# Side-chain swaps in a minibinder against HBsu

Target, the DNA-binding protein HBsu from the Bacillus cereus group: MTKKDLLVRVCEKTGISKKEAKMIVEATFESITDMVTEGNKLTIVNFGVFEKKKRSRKKGTHPITGEDIFIPEKYVANFRPGEMLKKKINK

Starting binder, 82 residues: MSKKAVKILFHIGFLQFLVALTAFEDNKKGIISKKMLRKSINAALNVLKKAQKEANKAGASDTMKSLLKRMINKTEDLKKAS

A model of the two together, with the target as the first chain:
């Protein structure tokens, strides 16, 4: 399945032209990217939540010195499926 | 809000609209409950109507305003048919 297949499905559901679907769908992914990278949670009801999450700093003890050591925190992109999507998968 | 923010709100509304269209068909097939369908319809209307209000205030393009009106009307039709 490719982006082309997605655009065909969007056209079938909405009745918009392929040119319109391509423009709107591409701009929609750009908008999701903007919101998530800016730190916003984006909730699409009954589909899911897009978010930027911070991976927690991990703390350990250096085996020789006894000093605290840690793995640096970083950001990851995350998607949490909504109730409708979860239900449809297991139908 | 800014024209950029209005465009983002428009695209979120488009996603909620697609989810509502899908929910309507899934409910007809008995895959999802009427409660889930109504939740999807109401979410789409809320975002689309907010996007329409903000698009009008920001002087958004006639194309965006027309698409918003069409999606709202279609979503209202789904609500009446559900």
């Amino acid at each position: 399945m490719t982006k082309k297949d997605l655009l065909v499905r969007v056209c079938e559901k909405t009745g918009i032209s392929k040119k319109e679907a391509k423009m709107i769908v591409e701009a929609t992914f750009e908008s999701i990217t903007d919101m998530v990278t800016e730190g916003n949670k984006l909730t699409i009801v009954n589909f899911g939540v897009f978010e930027k999450k911070k991976r927690s700093r991990k703390k350990g003890t250096h085996p020789i010195t006894g000093e605290d050591i840690f793995i640096p925190e970083k950001y990851v992109a995350n998607f949490r499926p909504g109730e409708m999507l979860k239900k449809k998968i297991n139908k | 809000m800014s024209k950029k923010a209005v465009k983002i709100l428009f695209h979120i509304g488009f996603l909620q609209f697609l989810v509502a269209l899908t929910a309507f068909e899934d409910n007809k097939k008995g895959i999802i409950s009427k409660k889930m369908l109504r939740k999807s319809i109401n979410a789409a209307l809320n975002v689309l109507k907010k996007a329409q209000k903000e698009a009008n205030k920001a002087g958004a393009s006639d194309t965006m305003k027309s698409l918003l009106k069409r999606m709202i009307n279609k979503t209202e039709d789904l609500k009446k048919a559900s």

The site combines a helical surface of the target, including K13, I24, T28 and M35, a strand segment running from L42 to F47, and a helix bearing M84, K87 and K88. The binder's first helix supplies most of the contacts, while its second lies beside target V45 and N46.

All structures and effects on binding come from computation, with none measured. Each variant is built on and compared with the reference, the top-ranked design at that point.

## The N46 region and the I24 surface

M36E, in helix 2, is predicted to destabilize the complex. The methionine lies against target E83, M84 and K87, with a backbone hydrogen bond to N46. Glutamate keeps that bond and the M84 contact and forms a salt bridge with K87, but it loses E83, and binder A23 separates from target M84. The new charge pair apparently cannot replace methionine's nonpolar packing.

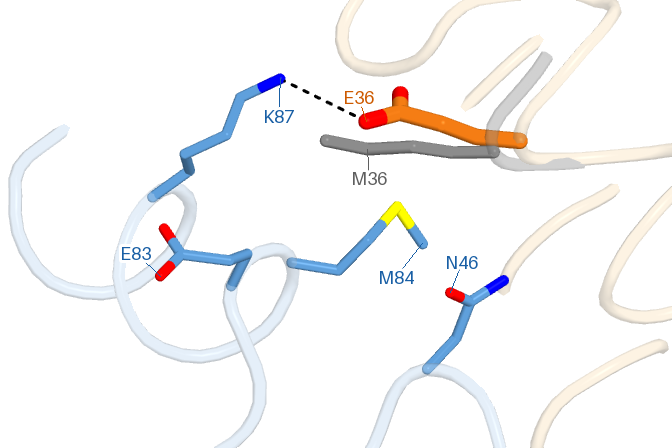
M36E beside target N46, E83, M84 and K87, with the old side chain in gray, the new one in orange and target residues in blue. These views use one predicted model apiece and draw its polar contacts as dashes; the description keeps to bonds found in a majority of the models.

F14Y+V19S is expected to be a much weaker binder. In the reference, these helix 1 residues make hydrophobic contacts, F14 with target I24 and V19 with target F47. Both swaps add a hydroxyl, which may be costly to bury, but the variant cannot be placed reliably on the target and neither swap is tested alone.

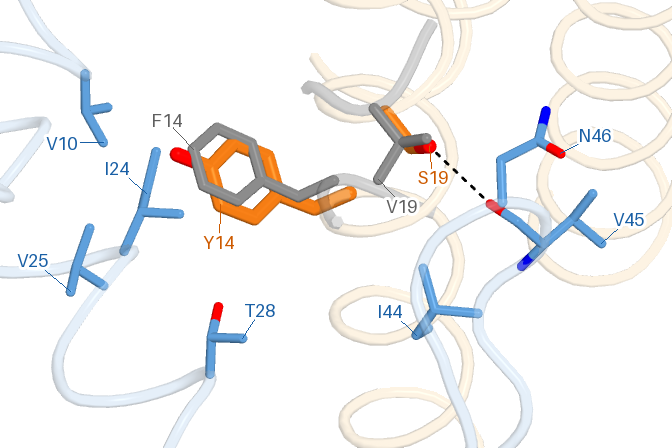
F14Y+V19S with target residues including I24, V25, V45 and N46.

For F14V+M36L, the prediction is a strongly destabilized complex. V14 still reaches target I24, though with a smaller surface. L36 retains the backbone bond to target N46 and the contact with E83 but gives up M84 and K87, and binder H11 loses its hydrogen bond to target S31. Both swaps preserve hydrophobicity, so size and shape probably matter as well.

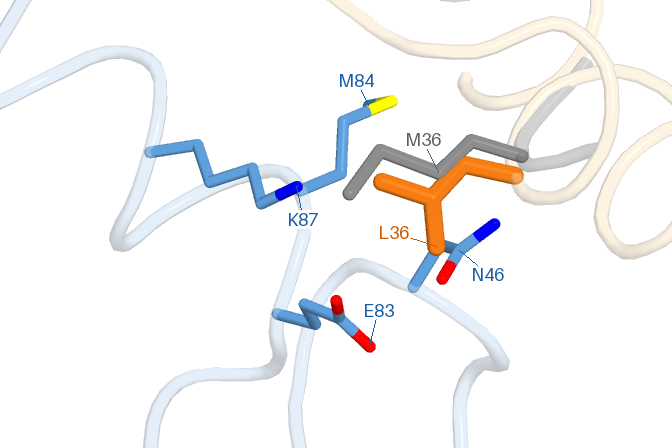
M36L near target N46, E83, M84 and K87.

A much weaker binder is also expected from F14V+Q16A+L67F, for which no dependable binding arrangement emerges. The swaps alter both sides of the interface: F14 and the helix 3 residue L67 normally meet target I24, while Q16 rests against target I44 and V45 and hydrogen-bonds to the V45 backbone. Alanine cannot make that side-chain bond, although its share of the loss is unknown.

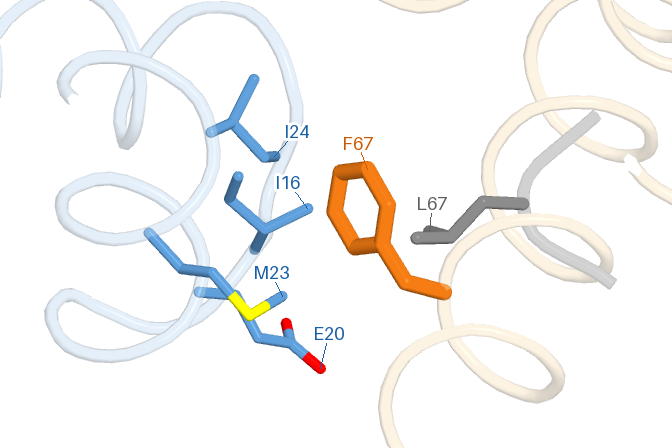
L67F with target I16, E20, M23 and I24.

## Contacts with M35, T14 and the strand

I8P is predicted to destabilize the complex. Proline touches target M35 just as isoleucine does, so the contacts do not explain the result. It lacks the amide hydrogen used in helical bonding and may strain helix 1.

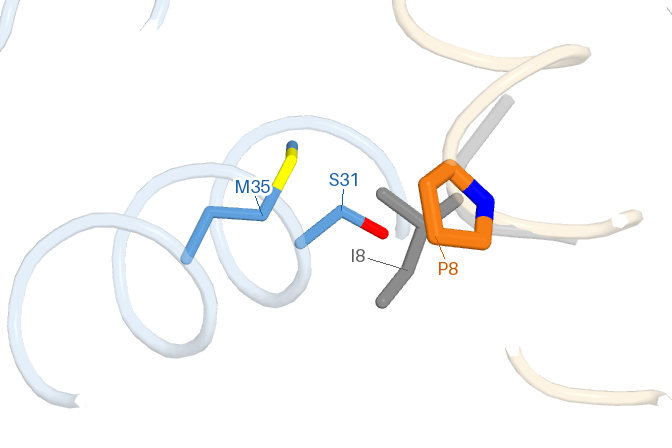
I8P beside target S31 and M35.

F17I is expected to be a weaker binder. The phenylalanine, in helix 1, only grazes target T14, and isoleucine makes no consistent contact. Binder F14 and V19 actually gain contacts, with target V10 and N46 respectively. The cause is unclear, though the ring may support the binder's own fold.

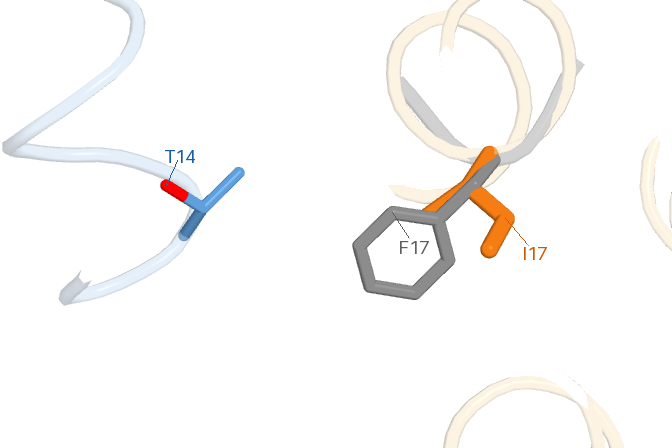
F17I near target T14.

With A43Y, the complex is again predicted to be less stable. Either residue at this helix 2 position meets target V45, but with tyrosine, binder A23 loses target M84. The larger ring gains no new partner and may nudge the binder out of position.

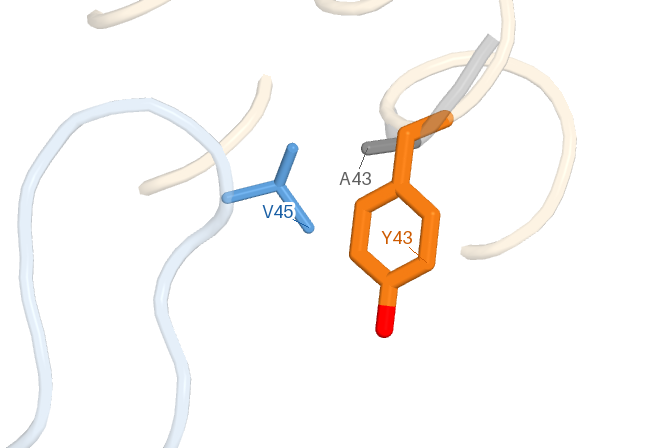
A43Y against target V45.

K39E is predicted to stabilize the complex and becomes the reference. The lysine, in helix 2, leans against target V45, whereas glutamate hydrogen-bonds to N46. Binder V19 also gains contact with target N46. A carboxylate is a good hydrogen-bond acceptor, which plausibly suits this polar spot on the target.

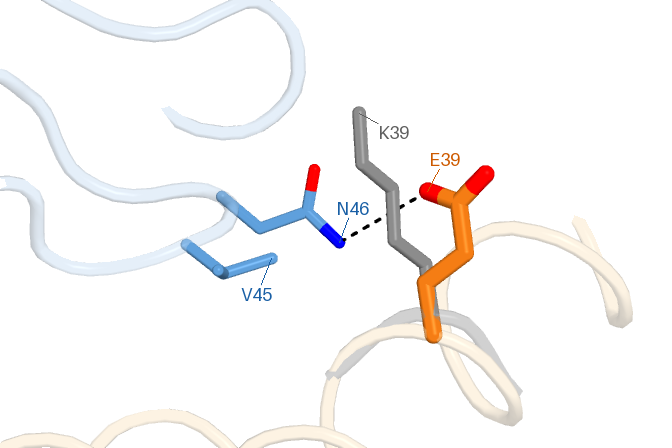
K39E with target V45 and N46.

## The strand edge and the K13 flank

Q16Y+L21Q+S40T is expected to be a far weaker binder. Y16 stays against target I44 and V45, but its hydrogen bond goes to the backbone of T43 instead of V45. Q21 retains only a marginal contact with target K13, where leucine covers K13 and T14. T40 preserves the serine's bond to target N46. Binder H11 shifts from target S31 toward I24 and T28, and binder F10 leaves I24, suggesting that helix 1 sits differently.

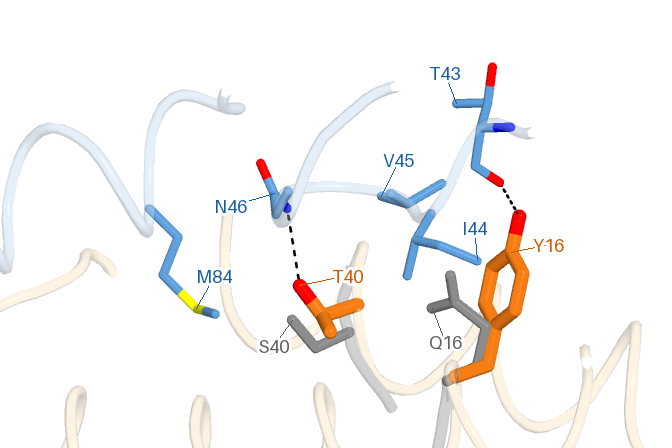
Q16Y+S40T alongside target T43, I44, V45, N46 and M84.

T22D+E39A is predicted to destabilize the complex. In helix 1, aspartate turns the threonine's glancing contact with target K13 into a salt bridge. Alanine, however, removes the hydrogen bond from position 39 to target N46, and binder M36 loses target M84. These losses may outweigh the new charge pair.

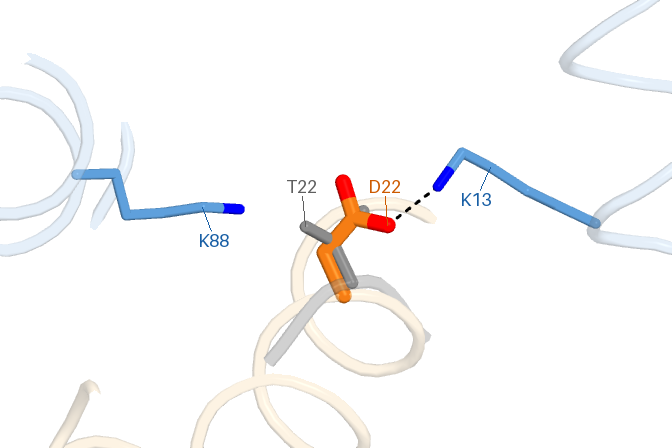
T22D with target K13 and K88.

Severe destabilization is predicted for I8D+L15K+Q16E, and its position on the target is uncertain. The swaps put charges where I8 meets target M35, L15 meets target T28, I32 and I44, and Q16 bonds to the target strand. Burying charges against this largely nonpolar surface is a likely cause.

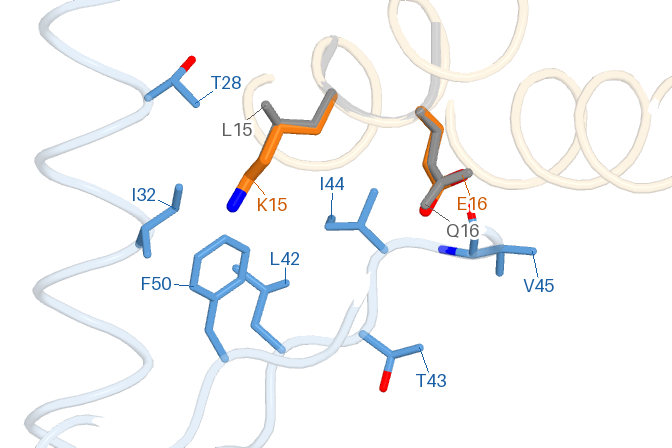
L15K+Q16E, laid onto the earlier design's pose, with target T28, I32, I44 and V45.

V19H+L21I is expected to be a much weaker binder. H19 keeps the valine's contacts with target N46 and F47, reaches M84 and adds hydrogen bonds to the V45 and N46 backbone. I21 meets target K13 and T14 as leucine does. Binder Q16 loses its packing against target V45, so the histidine may crowd the strand, but the added contacts leave so large a decline poorly explained.

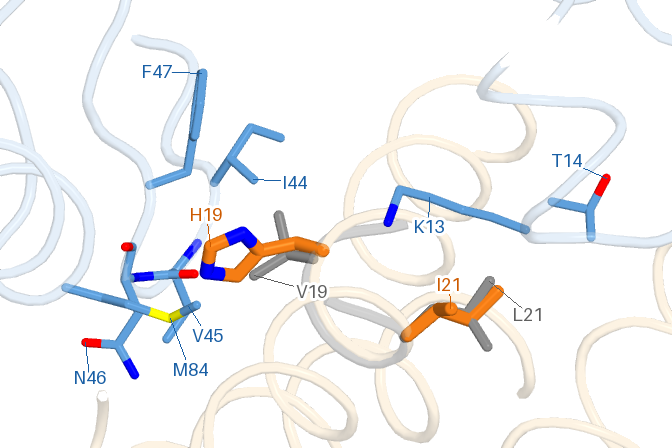
V19H+L21I with target residues including K13, T14, V45, N46 and F47.

## Helix 3 and the length of helix 1

L67E is predicted to leave the stability of the complex essentially unchanged, and it is not kept. Leucine only brushes target I16, E20 and I24 in this reference, and glutamate has no lasting contact. The salt bridge from binder R70 to target E20 disappears, as does the contact from binder F17 to target T14, suggesting that these outer interactions contribute little.

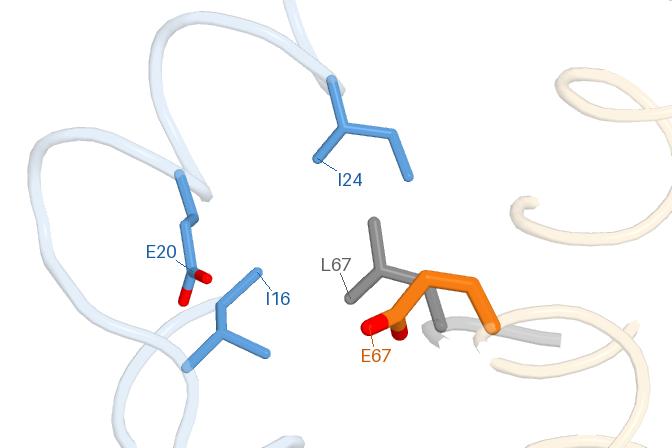
L67E near target I16, E20 and I24.

F10W+T22D is expected to be a stronger binder and becomes the reference. Tryptophan offers a larger ring to target I24, which F10 already touches, and D22 again forms a salt bridge with target K13. Binder K4 gains a salt bridge with target E38, H11 trades target S31 for I24, and I12 loses target M35. Unlike the earlier D22 variant, this one retains E39, but the separate effects of W10 and D22 remain unresolved.

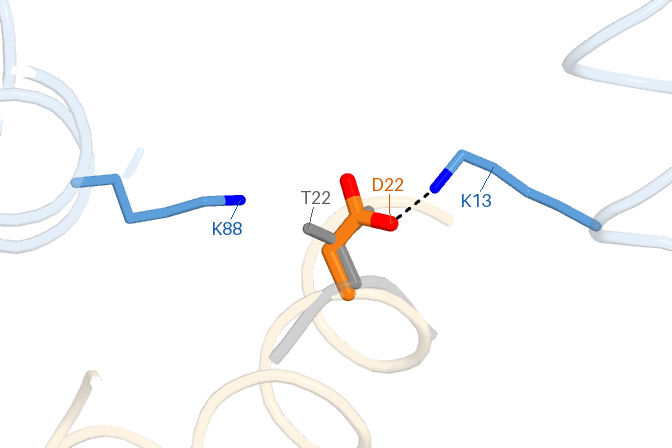
T22D alongside target K13 and K88.

H11L+Q16F is predicted to destabilize the complex greatly, leaving no trustworthy model of the interface. In the reference, H11 lies against target I24, A27 and T28. Phenylalanine cannot reproduce the bond from Q16 to the target V45 backbone, a plausible cause, though L11 may also contribute.

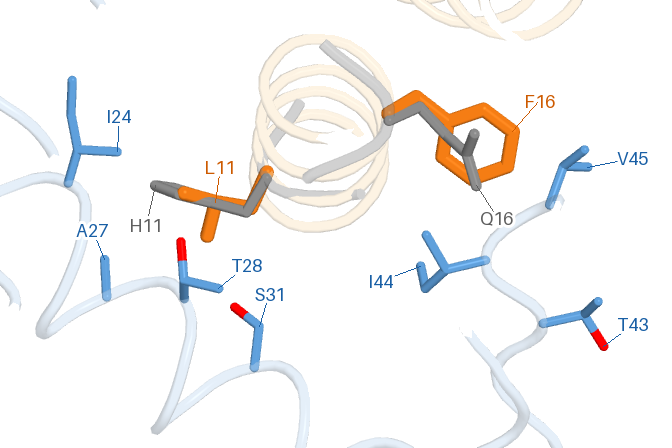
H11L+Q16F with target residues including I24, A27, T28, I44 and V45.

H11A+V19T+K74R is predicted to stabilize the complex, and all three swaps are kept. A11 retains only target T28, while nearby binder K7 gains contact with target A27 and a salt bridge with E30. T19, similar in shape to valine, keeps target N46 and exchanges F47 for M84. In helix 3, R74 hydrogen-bonds to the target T14 backbone, where lysine has no regular partner. Binder K4 also gains target D34, and L15 loses target I32. The benefit cannot be assigned to any one swap.

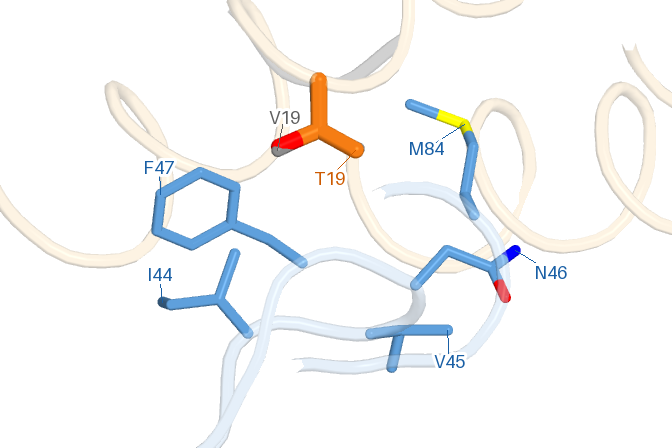
V19T with target I44, V45, N46, F47 and M84.

## The complete interface

The best design carries F10W+H11A+V19T+T22D+K39E+K74R. It is expected to be a much stronger binder than the starting design, and its interface is modelled with confidence.

Final binder: MSKKAVKILWAIGFLQFLTALDAFEDNKKGIISKKMLRESINAALNVLKKAQKEANKAGASDTMKSLLKRMINRTEDLKKAS

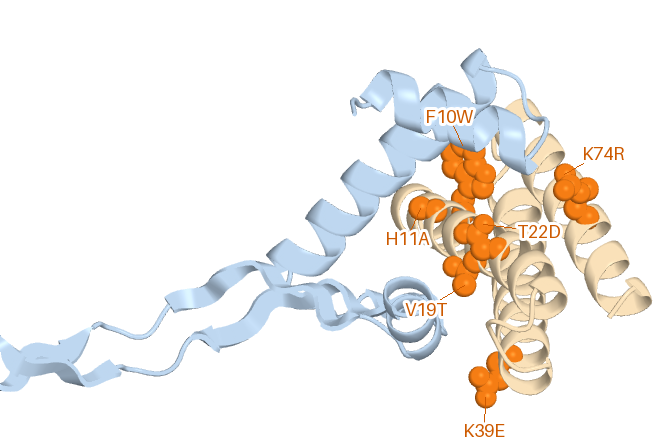
The final complex, with the target in pale blue, the binder in pale orange and side chains that differ from the start as orange spheres.

The predictions favor a hydrophobic face on helix 1, with I8 at target M35, aromatic W10 and F14 at I24, and L15 at T28 and I44. They also favor Q16 bonded to the target V45 backbone. Every variant replacing F14 or Q16 is predicted to be much weaker, although each carries other swaps too.

Along the strand, the preferred binder has a compact, branched residue at 19, alanine at 43, glutamate at 39 bonded to target N46, and methionine at 36 reaching target M84 and K87. Around this core, the final model pairs binder D22 and D26 with target lysines, and binder K4 and K7 with target glutamates. Position 67 appears more tolerant, while F17 is worth retaining despite its limited contact.

The predictions argue against charges on the hydrophobic face, proline at 8 and bulky rings at 16, 19 or 43. An added salt bridge or hydrogen bond is no guarantee of a predicted gain, particularly when existing packing is lost.